Engineer: The target is a ribbon-helix-helix protein, annotated as CopG domain-containing, from Planctomycetaceae. The binder is a 63-residue minibinder.

Target sequence: MSRKSRQARPRSRADRQTEPSAYDRTTITIPRQLKARMKAAGERVNWSAVASEAFEAWLSEHANKEQPMPELPDKDDAIERLRRLQNEPEARHAGTTGRAYVLGQHWAMADAHPVELQRLEEFCAGPLLDGTWEDLKTRFSDRRKIKKLFRDFTAWVLGHKDRLHSTEEAKLYPADVEQVRRQVKPFWEERVGVEVIPGKDYGPEFLSDFSAGALAFWDEAKDKL

Starting binder: SGDDDYVRVMLKFISLKGRAKGERADAEAARRMARELSPEELSKLADPDPDEIVEVARRRFGQ

Structure prediction before any mutation:
């Protein structure tokens, strides 16, 4: 018996009248090979949660329907890309560059001001990434520091680097801290088209992939301006 | 593992830094290194300085 069958909760009249279930069921058809691999991973995996996260990720990525999709790549370039990927582990590819890289390209092509792209280039070359390995390890050591990097990145791109402070200095400049904080959500949600959720904030890998996508376009475009 | 994930992220930032400074070959090697090295290989790099990482990338994936 499949554990995903959800031994449907016995329905009672009271349960239906008190509150509707927070969950619905749906059926999907999957390849036999995939089903076998899921069984091999063991029965402790909550496949409904895995699937829900995947559906949410797809829906979030496509919440940018108002923004133009990138042009289809040239077929020869696409084939060459597949040749290069044949030996790459699938999990690394799926987890590292897809959404963030494309979001960076889209933002750079559809929304960004040239000065914002110049500041992004400056950020990537600049002092916030010039630290020793120990400094960089400290920046990624916990979620609070990752959130600060995310805010500092945003403020730098928007031209507010002069309002950035160390953690200790921030206590002396609460207005600067608040102004920087206020800009994060509008930039990411309104201009880039992604939701910034506490506890699900994107990490430094997202920022690096976003930057790579935007700068790939900027590197090509700036020579033609 | 946490150490190999950390090194992978650091290699991506080194790649962006090299691209921004016009050092495209080094940046491409670092990005390829982050993408192609196994977790065991990345674990061996967990505490190198950035210059050593760039040199490893040049040797393995450069030019």
């Amino acid at each position: 018996m499949s554990r995903k069958s959800r031994q449907a909760r016995p329905r009672s009249r009271a349960d239906r009248q008190t509150e509707p279930s927070a969950y619905d069921r749906t059926t999907i058809t999957i390849p036999r090979q995939l089903k076998a691999r899921m069984k091999a991973a063991g029965e402790r995996v909550n496949w409904s949660a895995v699937a829900s996260e995947a559906f949410e990720a797809w829906l979030s990525e496509h919440a940018n329907k108002e923004q133009p999709m990138p042009e289809l790549p040239d077929k020869d370039d696409a084939i060459e890309r597949l040749r290069r990927l044949q030996n790459e582990p699938e999990a690394r590819h799926a987890g590292t560059t897809g959404r963030a890289y494309v979001l960076g390209q889209h933002w750079a092509m559809a929304d960004a001001h040239p000065v914002e792209l110049q500041r992004l280039e400056e950020f990537c070359a600049g002092p916030l990434l010039d630290g020793t390995w120990e400094d960089l390890k400290t920046r990624f050591s916990d979620r609070r520091k990752i959130k600060k990097l995310f805010r500092d990145f945003t403020a730098w791109v928007l031209g507010h680097k002069d309002r950035l402070h160390s953690t200790e200095e921030a206590k002396l400049y609460p207005a600067d801290v608040e102004q920087v904080r206020r800009q994060v959500k509008p930039f990411w949600e309104e201009r880039v088209g992604v939701e910034v959720i506490p506890g699900k904030d994107y990490g430094p890998e997202f920022l690096s992939d976003f930057s790579a996508g935007a700068l790939a376009f900027w590197d090509e475009a700036k020579d033609k301006l | 593992s946490g150490d190999d994930d950390y090194v992978r992220v650091m290699l991506k930032f080194i790649s962006l830094k090299g691209r921004a400074k016009g050092e495209r070959a080094d940046a491409e090697a670092a990005r390829r290194m982050a993408r192609e090295l196994s977790p065991e290989e990345l674990s061996k790099l967990a505490d190198p300085d950035p210059d050593e990482i760039v040199e490893v990338a040049r040797r393995r994936f450069g030019q």

Where is the site?

Analyst: Mostly on target helices. W133, L136, F140 and their neighbours offer a hydrophobic surface, while E205, D209 and D219 supply negative charge. Every residue we name above 63 is the target's, and the rest are the binder's. All structures and outcomes here are computed, not measured.

Engineer: The starting design is our baseline. The first trial is M10Q with R60L. Binder M10, in helix 1, rests on target W133, L136 and F140, while R60 in helix 4 has no lasting contact. Which way does predicted affinity move?

Analyst: Sharply downward, with no reliable placement for the binder. A polar glutamine probably suits that hydrophobic patch poorly, though R60L may contribute.

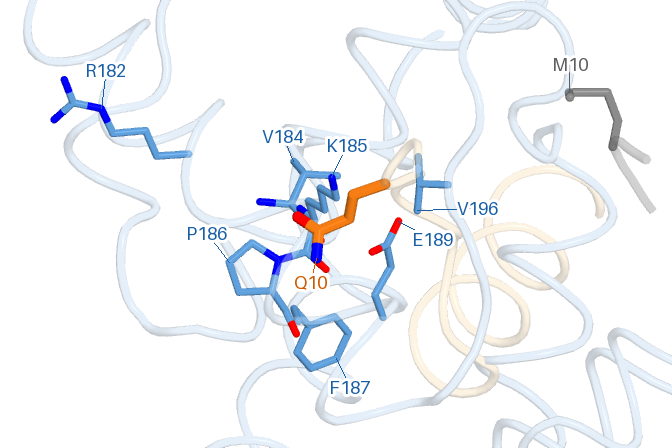
M10Q near target K185, P186 and F187, with old side chains gray, new ones orange and target residues blue. Throughout, dashed lines are the polar contacts of just the one model drawn; the text follows the consensus of the predictions, so the two can differ.

Engineer: Take I14V, L16M and R35S. In helix 1, I14 touches target W133, and L16 sits against C124, S208, S211 and A212. The backbone of R35, in helix 2, hydrogen-bonds to target R92. Is this predicted to bind worse than the baseline?

Analyst: Yes, much worse, and its position is uncertain. Valine is shorter and methionine more flexible, so the packing may suffer, but no change is isolated.

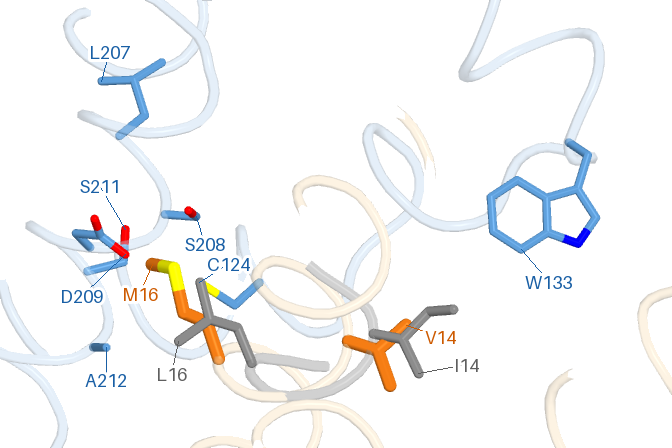
L16M and I14V with target C124, W133, S208 and A212.

Engineer: Now K21Q, E36Y and D49P. K21 in helix 1 leans on target A125, E36 in helix 2 grazes R92, and loop residue D49 grazes W133. Is modelled binding tightened or loosened?

Analyst: Greatly loosened, by the look of it, with no trustworthy arrangement. Proline might constrain the loop, but such light contacts don't explain the loss.

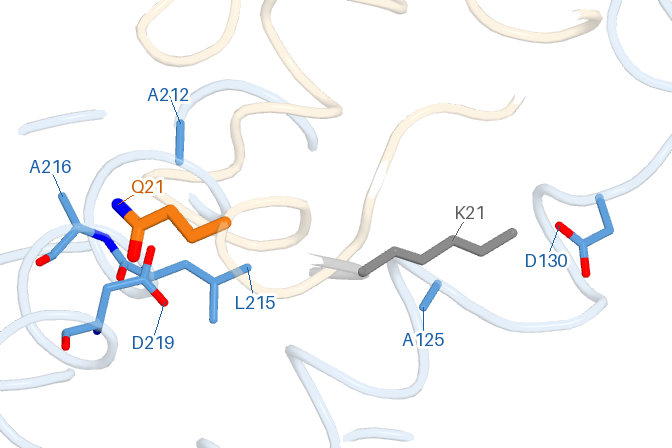
K21Q with target A125 and D130.

Engineer: What would you anticipate from R8V and V9I, both in helix 1? R8 has no stable partner, and V9 meets target F140, P204 and E205.

Analyst: A steep predicted decline, without a settled binding mode. Both new residues branch close to the backbone, which helices tend to dislike, and a positive charge is lost near an acidic surface. Either could matter.

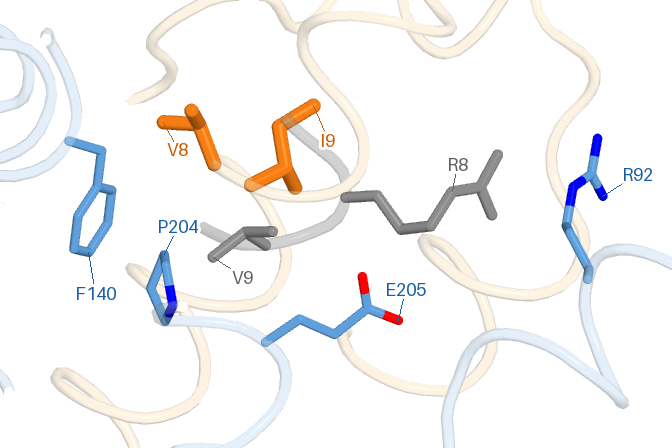
R8V and V9I with target F140, P204 and E205.

Engineer: Consider F13L and P48I. F13 in helix 1 nestles among target L129, F140, P204 and S208, and the loop backbone at P48 hydrogen-bonds to W133. Where does predicted affinity go?

Analyst: Far down, and the binder can't be placed reliably. Leucine may underfill the ring's space, or the loop may shift without proline.

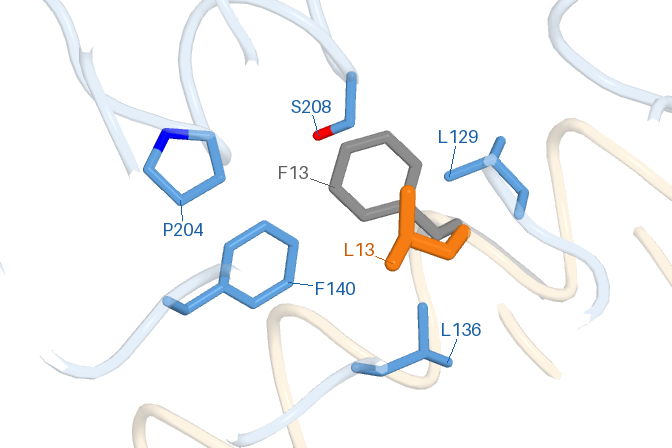
F13L with target L129, F140, P204 and S208.

Engineer: Then K12E and L16D. K12 in helix 1 forms salt bridges with target E205 and D209, and L16 lies against C124, S208, S211 and A212. Is the predicted binding worse?

Analyst: Yes, it is worse, and the geometry is unresolved. Glutamate would plausibly repel the target's acids, and aspartate would bury a charge where leucine sat.

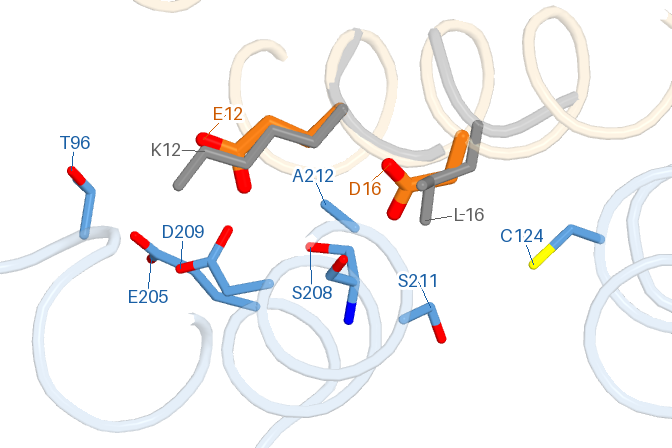
L16D and K12E with target C124, E205, S208 and D209.

Engineer: What about R31V and D49S? R31 in helix 2 has no persistent contact, and D49 only brushes target W133. Tighter or looser in the model?

Analyst: Much looser, it seems, with no dependable docking. The contacts offer no explanation.

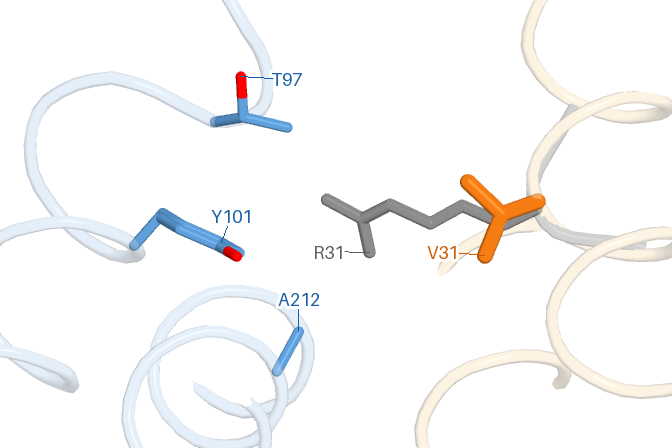
R31V with target T97, Y101 and A212.

Engineer: Suppose we make V9L, M10L and E36F. V9 touches target F140, P204 and E205, M10 touches W133, L136 and F140, and E36 skims R92. What do you expect?

Analyst: A large drop in predicted binding, with the placement in doubt. Positions 9 and 10 stay hydrophobic, so shape may matter, although E36F could equally be responsible.

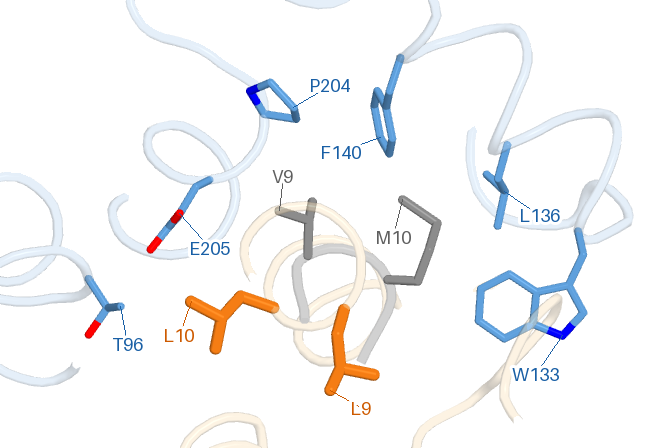
V9L and M10L with target W133, L136, F140 and P204.

Engineer: Next, A20N and D49Q. A20 in helix 1 fits against target E121, C124 and A125, while D49 just reaches W133. Which direction does computed affinity take?

Analyst: Steeply downward, with no clear bound position. Asparagine may be too big for alanine's space. But every variant replacing D49 has also fared badly, so that residue could matter.

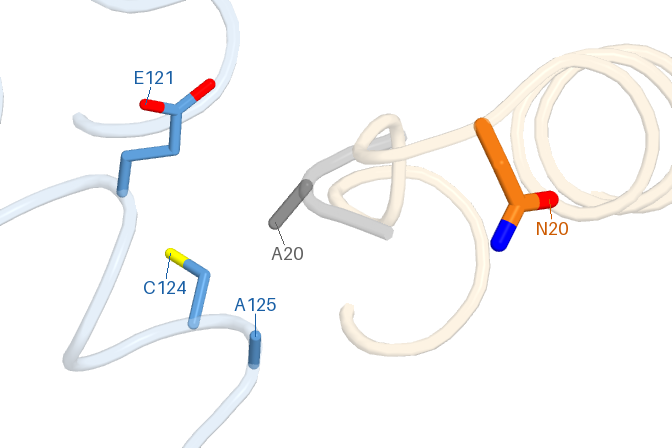
A20N with target E121, C124 and A125.

Engineer: Take L16F and K17T in helix 1. L16 contacts target C124, S208, S211 and A212. K17 lies on A125 and forms a salt bridge with D130. Is this a poorer binder by prediction?

Analyst: Yes, far poorer, and no convincing complex emerges. Phenylalanine may crowd the site, and threonine cannot make the salt bridge. Methionine, aspartate and phenylalanine at 16 all appear in losing variants, though never alone.

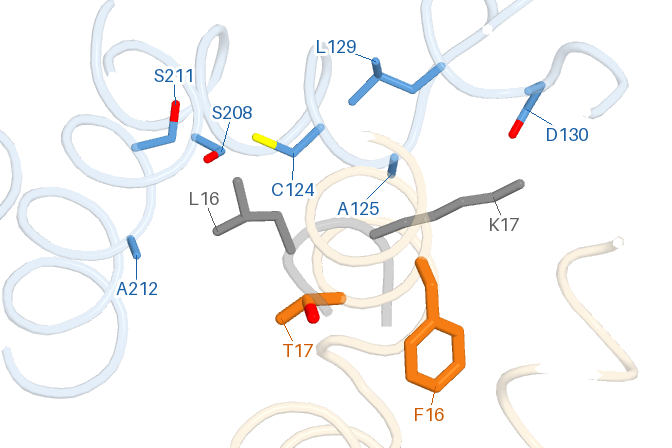
L16F and K17T with target C124, A125, D130 and S208.

Engineer: Now D5E, V9I and R24K. D5 in helix 1 has no regular partner, V9 meets target F140, P204 and E205, and R24 in helix 2 grazes D219. Does modelled binding tighten or loosen?

Analyst: It appears to tighten, so all three changes enter the baseline. I9 lies against F140 and E205, K24 holds no contact, and E5 comes near the like charge of E205, which hardly explains a gain. Isoleucine's extra bulk may help. V9I also appeared in the losing pair with R8V, which casts suspicion on R8V.

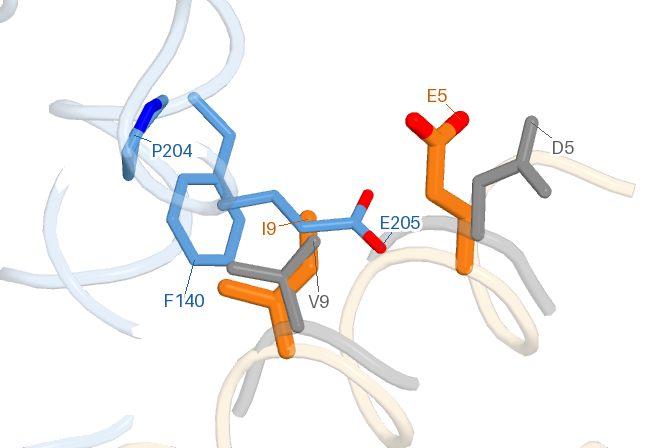
V9I and D5E with target F140, P204 and E205.

Engineer: What would you anticipate from R8F, A20P and R31K? In this baseline, R8 forms a salt bridge with target E205, A20 sits on E121, C124 and A125, and R31 hydrogen-bonds to the backbone of G95.

Analyst: A severe predicted decline, with no secure placement. Proline probably distorts helix 1, phenylalanine cannot pair with an acid, and lysine may not reproduce arginine's hydrogen bond.

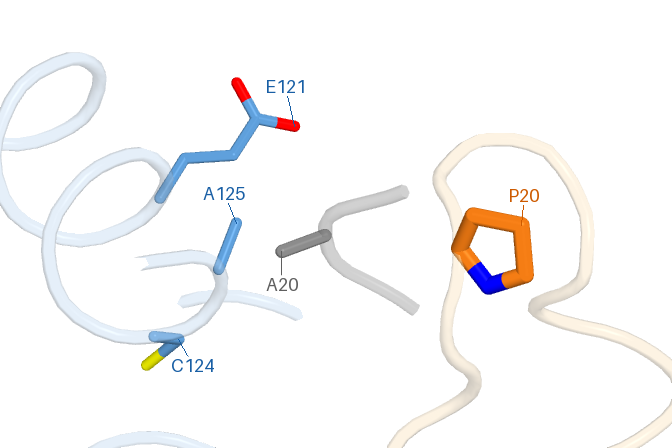
A20P with target E121, C124 and A125.

Engineer: Consider G18L and P48K. G18 in helix 1 makes no consistent contact, and P48 now rests on target W133. Which way does predicted affinity go?

Analyst: Upward, and both changes are kept. K48 hydrogen-bonds to W133 through its backbone, as P48 did at the start. L18 still has no partner, but replacing glycine may steady the helix. Proline is evidently dispensable here, which makes F13L the likelier problem in its earlier pairing with P48I.

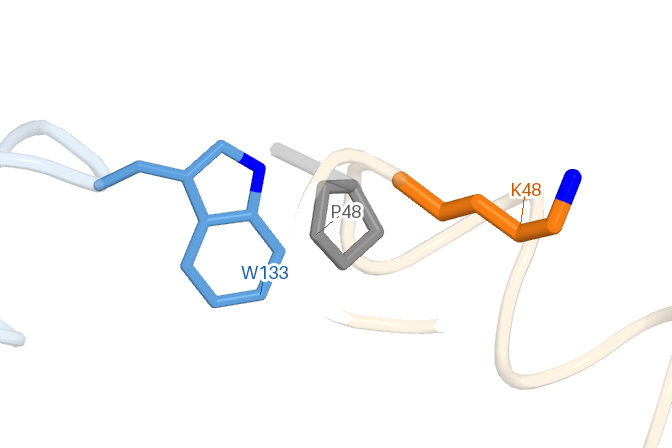
P48K with target W133.

Engineer: Then R19G and K24L. R19 in helix 1 lies against target D219 and forms a salt bridge with it, while K24 only skims D219. Is this modelled as worse than the baseline?

Analyst: Yes, much worse. Neither new residue keeps a contact. The lost salt bridge is the likely cause, perhaps compounded by glycine loosening the helix.

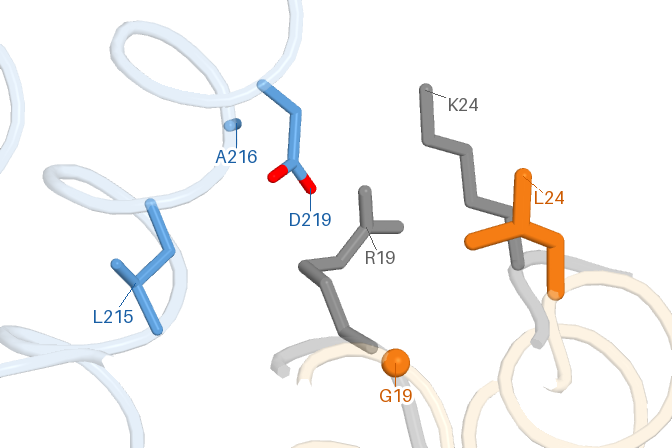
R19G and K24L with target L215, A216 and D219.

Engineer: Now K21Q and R35Y. In the current baseline, K21 brushes target A125 and R35 brushes A91. Is predicted binding tightened or loosened?

Analyst: Tightened, by the look of it, and both are carried forward. Q21 rests on A125 and hydrogen-bonds to its backbone, while Y35 lies on target loop residues A94 and G95. An amide suits an available backbone group, and a flat ring can cover small residues, so either may help. The earlier loss involving K21Q may therefore reflect its companions or the different baseline.

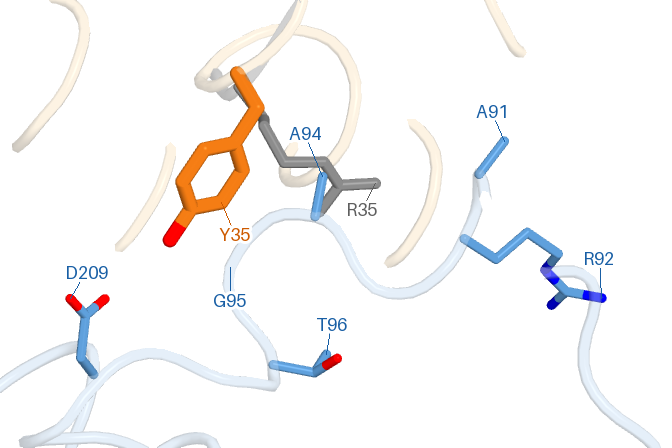
R35Y with target A91, R92, A94 and G95.

Engineer: Which design is best overall?

Analyst: That one, carrying D5E, V9I, G18L, K21Q, R24K, R35Y and P48K. It is predicted to bind far better than the start, with a confidently modelled interface.

Final binder: SGDDEYVRIMLKFISLKLRAQGEKADAEAARRMAYELSPEELSKLADKDPDEIVEVARRRFGQ

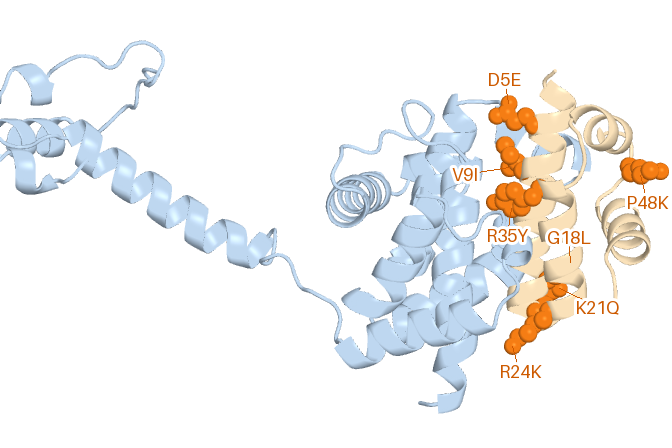
The whole final complex, with the target pale blue, the binder pale orange and side chains that differ from the start as orange spheres.

Engineer: So what does this target want from a binder?

Analyst: The predictions favor a helix with a closely fitted hydrophobic face: Y6, I9, M10 and F13 around target F140, L16 against C124 and L128, and a small A20 by E121 and A125. Positive side chains belong opposite the target's acids, with R8 at E205, K12 at E205 and D209, and R19 at D219.

Around that core, they favor Q21 and R31 hydrogen-bonding to target backbone, an aromatic residue at 35 over A94 and G95, and the loop backbone at 48 meeting W133. They argue against polar or reshaped side chains at 10, 13 and 16, anything larger at 20, proline or glycine in the interface helix, and removing those positive charges or D49. Every trial combines changes, so each single-position preference remains an inference.